A glutamate on a β-strand, two positions from a tyrosine, offers its charged side chain to an antibody. It belongs to our target, a bacterial dinitrogenase iron-molybdenum cofactor biosynthesis domain-containing protein. All structures and outcomes here are a model's predictions, plausible but never measured.

Target: MKIAVAAVGKDPISEISPRSGRSKFYLIFDDRVNLLEVLSNPFSRGGGGAGFGVAKMLADKKVDIVIGNQKGEHFEEALQARGIEYYQMTGAAKDAVALILGTEKKKEA

Starting antibody: VH: EVQLVQSGAEVKKPGSSVKVSCKASGYTYILDYIHWVRQAPGQGLEWIGYINVNSGFKKYAQKFQGRVTLTSDKSTSTAYMELSSLRSEDTAVYYCARYRPLKPDDVVWGQGTTVTVSS VL: DIQMTQSPSSLSASVGDRVTITCRASEHIDDELSWYQQKPGKVPKLLIYNADNLAEGVPSRFSGSGSGTDFTLTISSLQPEDVATYYCQHYETRSWTFGQGTRLEIK

In silico complex, binder last:
């Protein structure tokens, strides 16, 4: 399982980007929270269609889940069309990945 | 120890729809997935699709795309599988199963729901 | 979708025999493969996961091997209670596909 984080910087403690389809970087983690790869976003300064380009790029890397800080309606749709889940979260990239992988849902009781 | 309890047997006419429920005792993880699998009489296991019961994200097997709808109700911990335009070939036992991608051995099966499609 | 092909479709063997069932994936799935046992009227029971990991409570006469596209389930010494249908199943990318099954009978 691969998890990509839209991030403002290249290292695992970088903040999750407020512009999910146009972040400067995507940090790809494995399901043990190891950083596998850092992708620079060639679409970060582009106009419309950036979300489709990013979704294709991440699908080609076999990413299963994307974490971002913002709902981008076209980006989320582009990810879903390629079988990629999207989660909206804040904070440091590595911490968000660990949270998704390790956190039990709070029981209703 | 999640337990899955499915709705009772159904008899349907061709062209109608069926909605099978799968109630869990609870979902404990963000990545909790309910898979649906069917088995026609004397046949093998056939995967239908899955739903992430927390996010609502879903994926269908290509064969069922366009006829199946998977949903979940978080307030009741219940997943649903609806199959439309029923045919006699859809006669099967329908199973739900809870799957965790990080713990593939932590799989739990529902008891199965018999759906019979006859004219 | 990834296809899973089992061989043989059925077999008969004697108590005490070594039984081997094979499974081939249409694409490389690393070790993301499980083996299930199913008896008539019962839900499927997990035997092996990650190609070669024995599930809890499963007798040690069951073993799995393989990676990539070619996988094997072995029963080292067949017992009467092992009469069942056996399925391989991949779970790469959270999608599932089952093999067509192998029906195992006692002679």
């Amino acid at each position: 399982m691969k998890i990509a984080v839209a991030a403002v910087g290249k290292d695992p403690i970088s903040e999750i980007s407020p512009r999910s389809g146009r972040s400067k970087f995507y940090l790809i983690f494995d399901d043990r929270v190891n950083l596998l790869e850092v992708l620079s976003n060639p679409f970060s300064r582009g106009g419309g269609g950036a979300g489709f380009g990013v979704a294709k790029m991440l699908a080609d890397k076999k990413v299963d889940i994307v974490i971002g800080n913002q709902k981008g309606e076209h980006f989320e749709e582009a990810l879903q069309a390629r079988g990629i889940e999207y989660y909206q979260m804040t904070g440091a990239a590595k911490d968000a990945v660990a949270l998704i992988l390790g956190t039990e849902k709070k029981k209703e009781a | 120890e999640v337990q899955l309890v499915q709705s009772g047997a159904e008899v349907k006419k061709p062209g109608s729809s069926v909605k099978v429920s799968c109630k869990a005792s609870g979902y404990t993880y963000i990545l909790d997935y309910i898979h649906w699998v069917r088995q026609a009489p004397g046949q093998g296991l056939e995967w239908i699709g899955y739903i992430n019961v927390n996010s609502g994200f879903k994926k269908y097997a290509q064969k069922f795309q366009g006829r199946v709808t998977l949903t979940s109700d978080k307030s009741t911990s219940t997943a649903y599988m609806e199959l439309s335009s029923l045919r006699s070939e859809d006669t099967a036992v329908y199973y739900c199963a809870r799957y965790r991608p990080l713990k593939p051995d932590d799989v739990v099966w529902g008891q199965g729901t018999t759906v019979t499609v006859s004219s | 979708d990834i296809q899973m092909t089992q061989s043989p479709s059925s077999l008969s063997a004697s108590v005490g025999d070594r039984v081997t069932i094979t499974c081939r994936a249409s694409e490389h799935i690393d070790d993301e493969l499980s083996w299930y046992q199913q008896k008539p009227g019962k839900v499927p029971k997990l035997l092996i996961y990650n190609a070669d990991n024995l599930a809890e409570g499963v007798p040690s006469r069951f073993s799995g091997s393989g990676s990539g596209t070619d996988f094997t389930l072995t029963i080292s010494s067949l017992q009467p209670e092992d009469v069942a249908t056996y399925y391989c199943q991949h779970y790469e990318t959270r999608s599932w596909t089952f093999g067509q099954g192998t029906r195992l009978e006692i002679k």

Numbering runs sequentially along each chain, and antibody residues are marked VH or VL. That glutamate is target E85, and the tyrosine is Y87. Each candidate is made from, and compared with, the best design so far, called the baseline.

## VH 55

In CDR-H2, VH S55 hydrogen-bonds to target E85 and rests against Y87. What does S to Q at position 55 do?

Prediction: The candidate underperforms in silico, and the model cannot place it reliably. Glutamine can donate hydrogen bonds too, but may be too long for this spot.

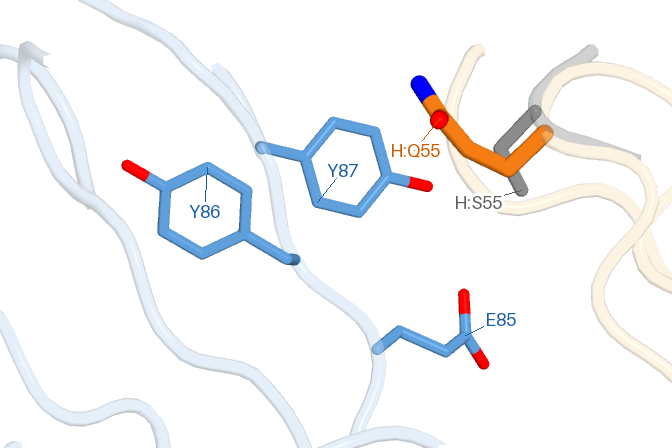
VH S to Q at position 55 near target E85 and Y87, with the old side chain gray, the new one orange and target residues blue. In every panel, a dashed line is a polar contact in that particular model; the discussion ignores those that don't recur across predictions.

## VL 94

VL R94, in CDR-L3, forms salt bridges with target D64 and E85, hydrogen-bonds to the D64 backbone and touches M1. How does R to I at position 94 fare?

Prediction: Binding is less likely, by the model, and no dependable pose emerges. Isoleucine probably leaves both acidic groups without their positive partner.

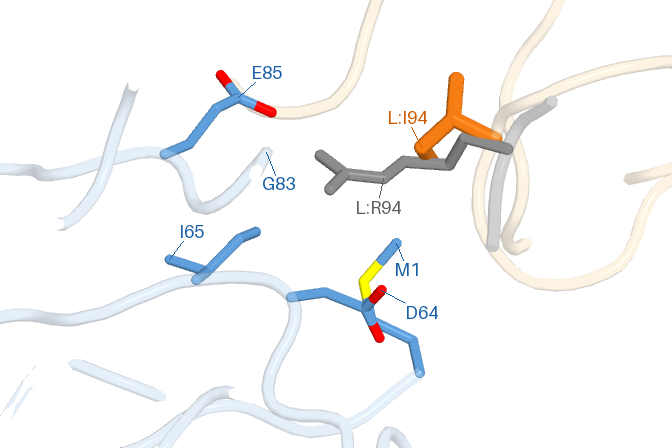
VL R to I at position 94, with target M1, D64 and E85.

## VH 29

VH Y29, in CDR-H1, lies against target E104. What follows from Y to F at position 29, which removes only a hydroxyl?

Prediction: This one underperforms in silico, its placement uncertain. The hydroxyl has no modelled hydrogen bond, so the contacts do not explain the result.

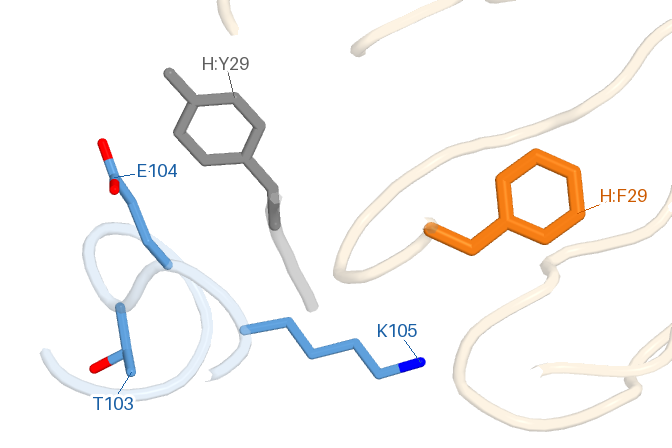
VH Y to F at position 29, beside target T103, E104 and K105.

## VH 57

VH F57, in CDR-H2, covers target Q80, G83, I84 and E85. What about a larger ring, with F to W at position 57?

Prediction: The model finds binding less likely and settles on no pose. Tryptophan may not fit a surface that suits the smaller phenyl ring.

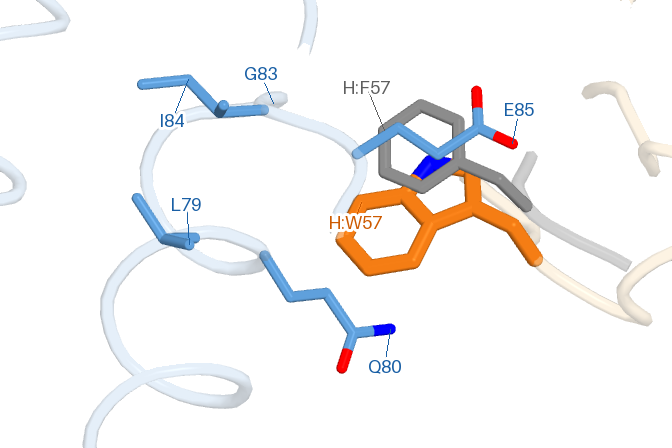
VH F to W at position 57, with target Q80, G83, I84 and E85.

## VH 57 again

The same VH ring touches acidic target E85. How does F to R at position 57 compare?

Prediction: Arginine underperforms in silico, with no trustworthy pose. Any attraction to E85 apparently fails to replace the ring's flat, nonpolar contact.

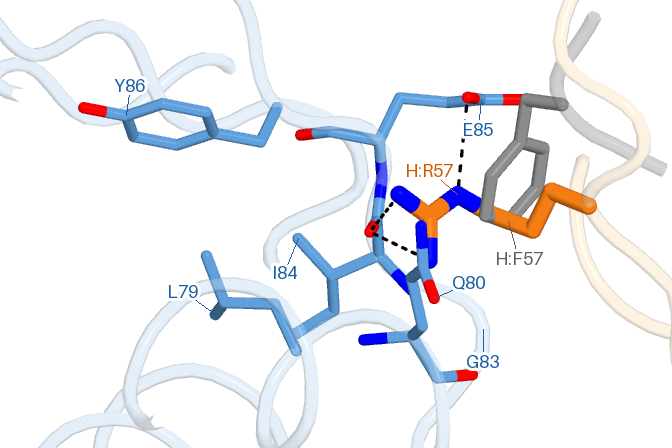
VH F to R at position 57, near target Q80, I84 and E85.

## VH 30

VH I30, in CDR-H1, sits against target Y87 and T103. What changes with I to M at position 30?

Prediction: The candidate is about level in silico, so the baseline stays. VH M30 keeps both contacts, reaches target I100 and adds a backbone-mediated hydrogen bond with Y87, while VH Y27 meets target K107. Either hydrophobic side chain seems acceptable, and the added contacts bring no clear advantage.

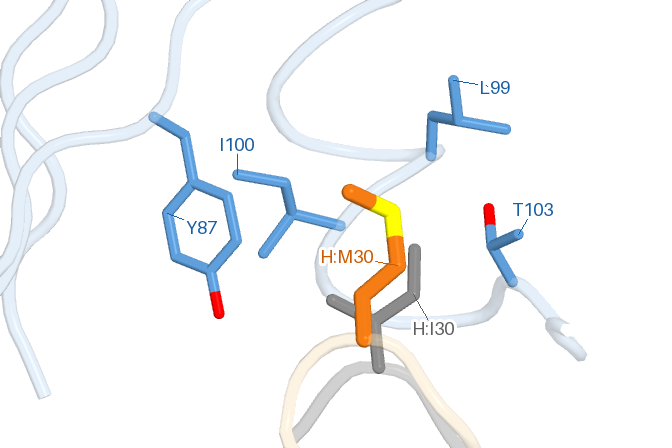
VH I to M at position 30, with target Y87, I100 and T103.

## VL 32

VL E32, in CDR-L1, has no consistent contact with the target. Does E to Y at position 32 matter?

Prediction: The candidate outperforms in silico and becomes the baseline. The tyrosine leans on target D31 and hydrogen-bonds to it. Target R32 gains a salt bridge with VL D31 and a hydrogen bond with VL N50. VH Y33 reaches target M1, while VH L102 loses target D31. Exchanging a negative charge for a hydrogen-bond donor near an aspartate plausibly lets VL settle against this loop.

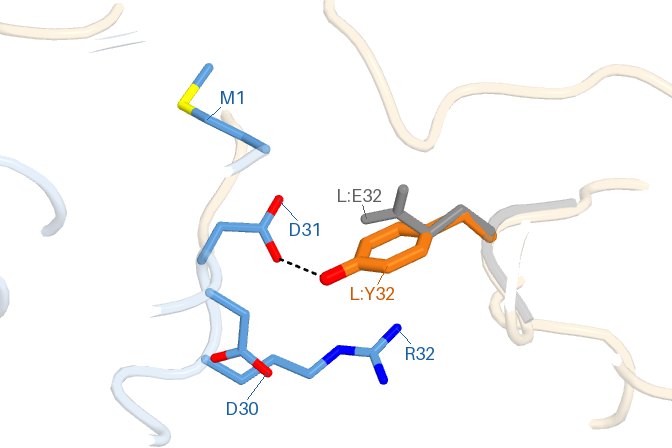
VL E to Y at position 32, with target M1, D31 and R32.

## VH 30 and 33

VH I30 now touches target Y87, T103 and K105, with a backbone hydrogen bond to T103. Nearby, VH Y33 touches target M1 and hydrogen-bonds to E85. What happens with I to D at position 30 plus Y to F at position 33?

Prediction: Binding becomes far less likely, by the model, and the pose is unresolved. Aspartate brings charge into a nonpolar contact, and phenylalanine lacks the hydroxyl for E85. Either could be responsible.

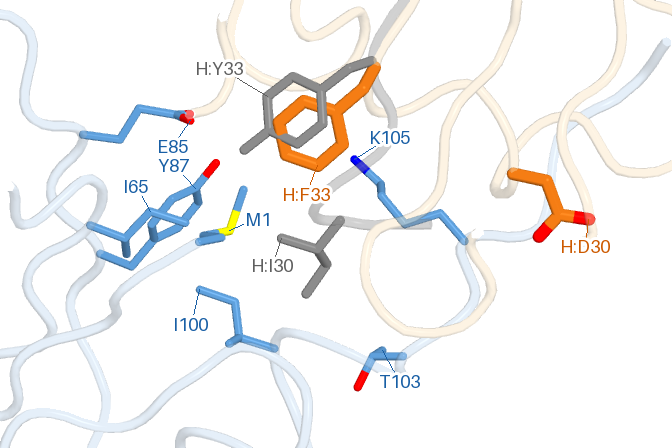
VH I to D at position 30 and Y to F at position 33, near target E85, Y87 and T103.

## VH 57 and VL 32

VH F57 lies across target G83, I84 and E85, and VL Y32 engages target D31. How do VH F to G at position 57 and VL Y to K at position 32 fare together?

Prediction: They underperform heavily in silico, leaving no reliable pose. Lysine could pair with the aspartate, but two aromatic contacts vanish at once, and their effects cannot be separated.

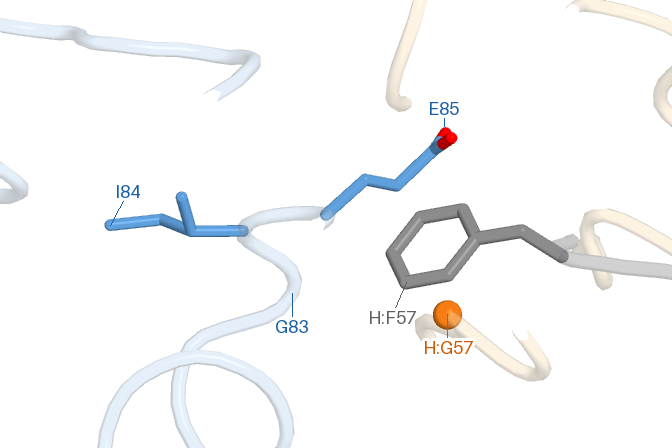
VH F to G at position 57, beside target G83, I84 and E85.

## VH 102

VH L102, in CDR-H3, touches target L101. What comes of L to S at position 102?

Prediction: The model rates binding far less likely and cannot dock the candidate with confidence. A polar hydroxyl may be poorly suited to facing leucine.

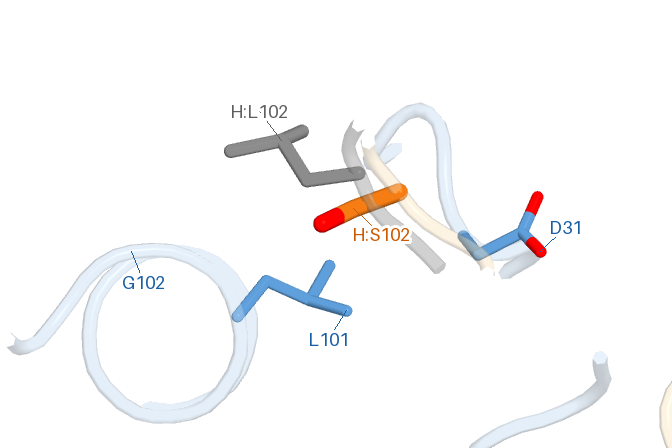
VH L to S at position 102, with target D31, L101 and G102.

## VL 93

VL T93, in CDR-L3, only grazes target D64. What is the effect of T to S at position 93, the loss of one methyl group?

Prediction: It outperforms by a wide margin in silico and is carried forward. Serine hydrogen-bonds to target D64, and VL Y32 gains a bond to the target M1 backbone. VH Y33 loses target M1, and VL R94 loses a bond to the target G83 backbone. Without the methyl, the hydroxyl may turn toward the aspartate more easily.

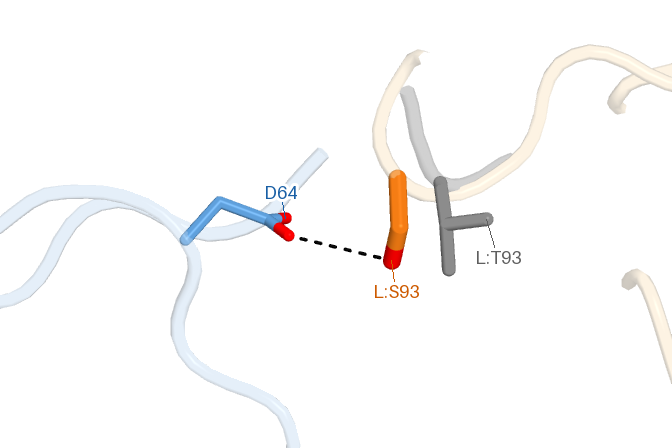
VL T to S at position 93, next to target D64.

## VH 102 again

VH L102 still rests on target L101. How does L to F at position 102 compare?

Prediction: Binding is about as likely, by the model, and leucine stays. The ring meets target T103 instead, VH I30 loses its hold on T103, and VH Y29 gains target G102. These exchanges seem to cancel.

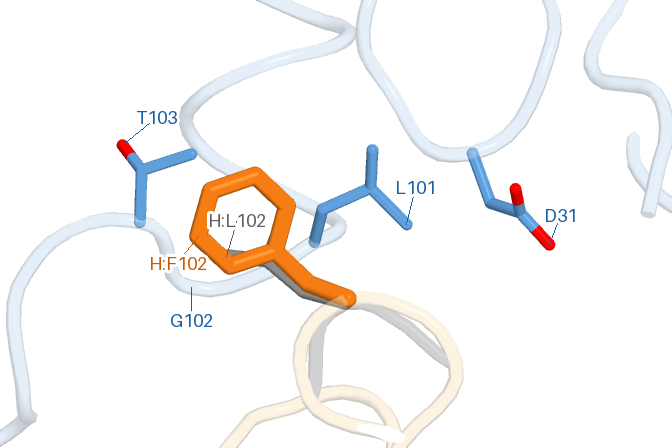
VH L to F at position 102, with target L101, G102 and T103.

## VH 57 and VL 32 again

VH F57 covers target G83 to E85, while VL Y32 bonds to target D31 and the M1 backbone. What results from VH F to R at position 57 with VL Y to D at position 32?

Prediction: The pair badly underperforms in silico, with no settled pose. Arginine was already unfavorable alone, and the new aspartate may repel target D31, though its share is unknown.

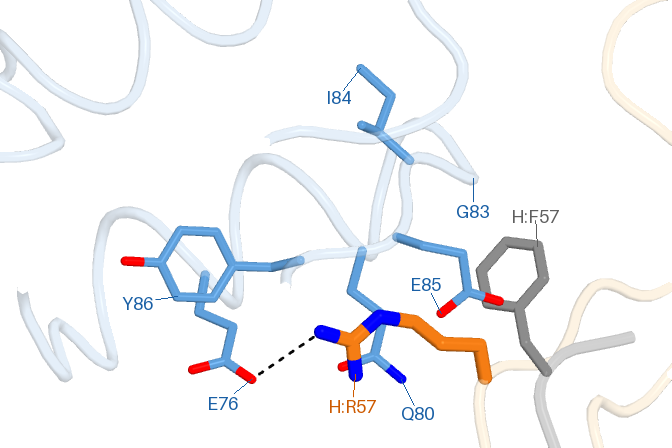
VH F to R at position 57, near target G83, I84 and E85.

## VH 101

VH P101, in CDR-H3, contacts target M1. What does P to L at position 101 bring?

Prediction: This candidate is much less likely to bind, by the model, and its pose is doubtful. Leucine is also nonpolar, but may crowd M1 or release a loop shape that proline holds.

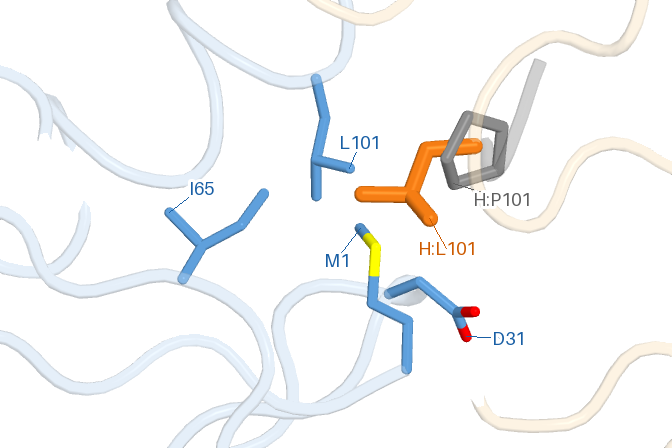
VH P to L at position 101, with target M1, I65 and L101.

## VH 30 and 57

VH I30 touches target Y87, I100 and T103 and shares a backbone bond with T103. VH F57 still covers target G83 to E85. What about I to T at position 30 with F to D at position 57?

Prediction: The candidate underperforms severely in silico and cannot be placed reliably. Both substitutions remove nonpolar surface, and aspartate may repel target E85. Neither is tested alone.

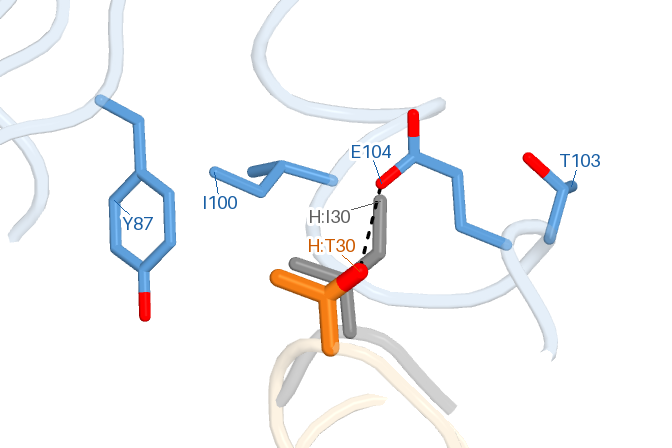
VH I to T at position 30, near target Y87, I100 and T103.

## VH 55 and 102

VH S55 hydrogen-bonds to target E85, and VH L102 touches target L101. How do S to N at position 55 and L to A at position 102 fare?

Prediction: Together they outperform in silico and enter the baseline. Asparagine, shorter than glutamine, bonds to both target E85 and Y87. Alanine keeps the L101 contact, suggesting that nonpolar character matters more than size there. Neither substitution can be credited alone.

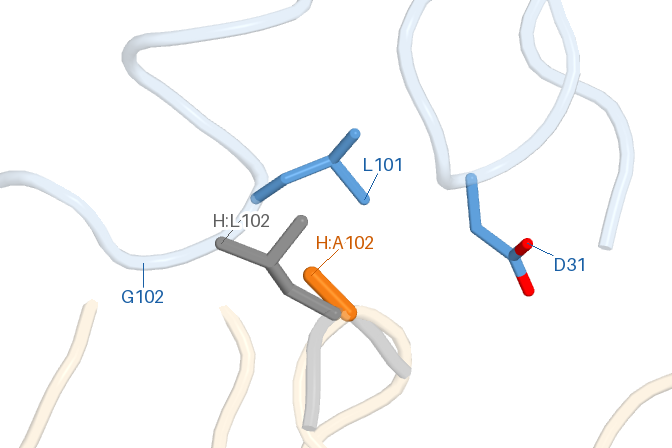
VH L to A at position 102, beside target D31, L101 and G102.

## VH 29 and VL 91

VH Y29 lies against target E104, while VL Y91, in CDR-L3, has no lasting target contact. What follows from VH Y to G at position 29 with VL Y to D at position 91?

Prediction: Binding is far less likely, by the model. Neither new residue holds the target. Hydrogen bonds disappear between VL Y32 and target D31, VL N50 and target R32, and the backbones of VL E92 and target M1. VH Y33 regains target M1, and VL E92 pairs with target K62. VL Y91 may support the neighboring loops, but the lost VH ring could also matter.

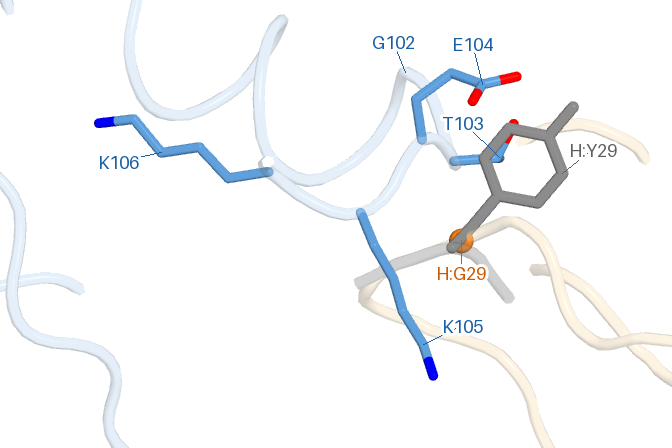
VH Y to G at position 29, with target T103, E104 and K105.

## What the predictions favor

The best design carries VH S to N at position 55 and L to A at position 102, with VL E to Y at position 32 and T to S at position 93. It far outperforms the start in silico, and its modelled interface is confident.

Final antibody: VH: EVQLVQSGAEVKKPGSSVKVSCKASGYTYILDYIHWVRQAPGQGLEWIGYINVNNGFKKYAQKFQGRVTLTSDKSTSTAYMELSSLRSEDTAVYYCARYRPAKPDDVVWGQGTTVTVSS VL: DIQMTQSPSSLSASVGDRVTITCRASEHIDDYLSWYQQKPGKVPKLLIYNADNLAEGVPSRFSGSGSGTDFTLTISSLQPEDVATYYCQHYESRSWTFGQGTRLEIK

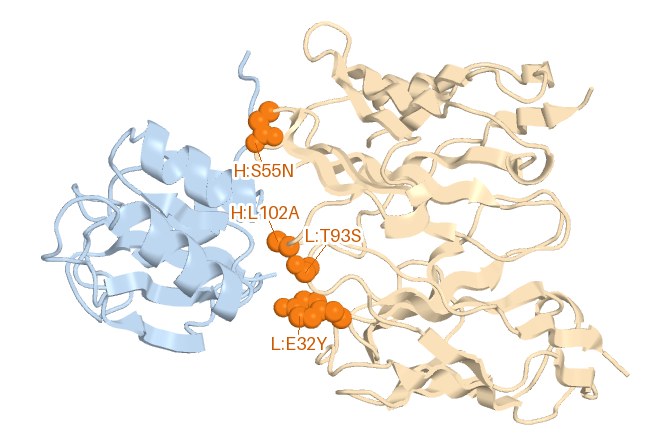
The final complex, with the target pale blue, the antibody pale orange and side chains that differ from the start as orange spheres.

The predictions favor surrounding target E85 with hydrogen-bond donors: VH Y33, N52 and N55, the last two also reaching Y87. A positive VL R94 bridges target E85 and D64, with a small hydroxyl at VL 93 also serving D64. Tyrosine at VL 32 engages target D31 and M1, while VL D31 and N50 hold target R32.

Around these polar contacts, the model favors hydrophobic side chains at VH 30 and 31 against target Y87 and I100, and phenylalanine at VH 57 over G83 to E85. It also prefers tyrosine at VH 29 by target E104, proline at VH 101 against M1, and a nonpolar residue at VH 102 near L101.

By these predictions, avoid glutamine at VH 55, tryptophan or arginine at VH 57, serine at VH 102, and giving up the charge at VL 94. Polar residues at VH 30 and aspartate at VL 91 also look risky, though they appear only in paired substitutions.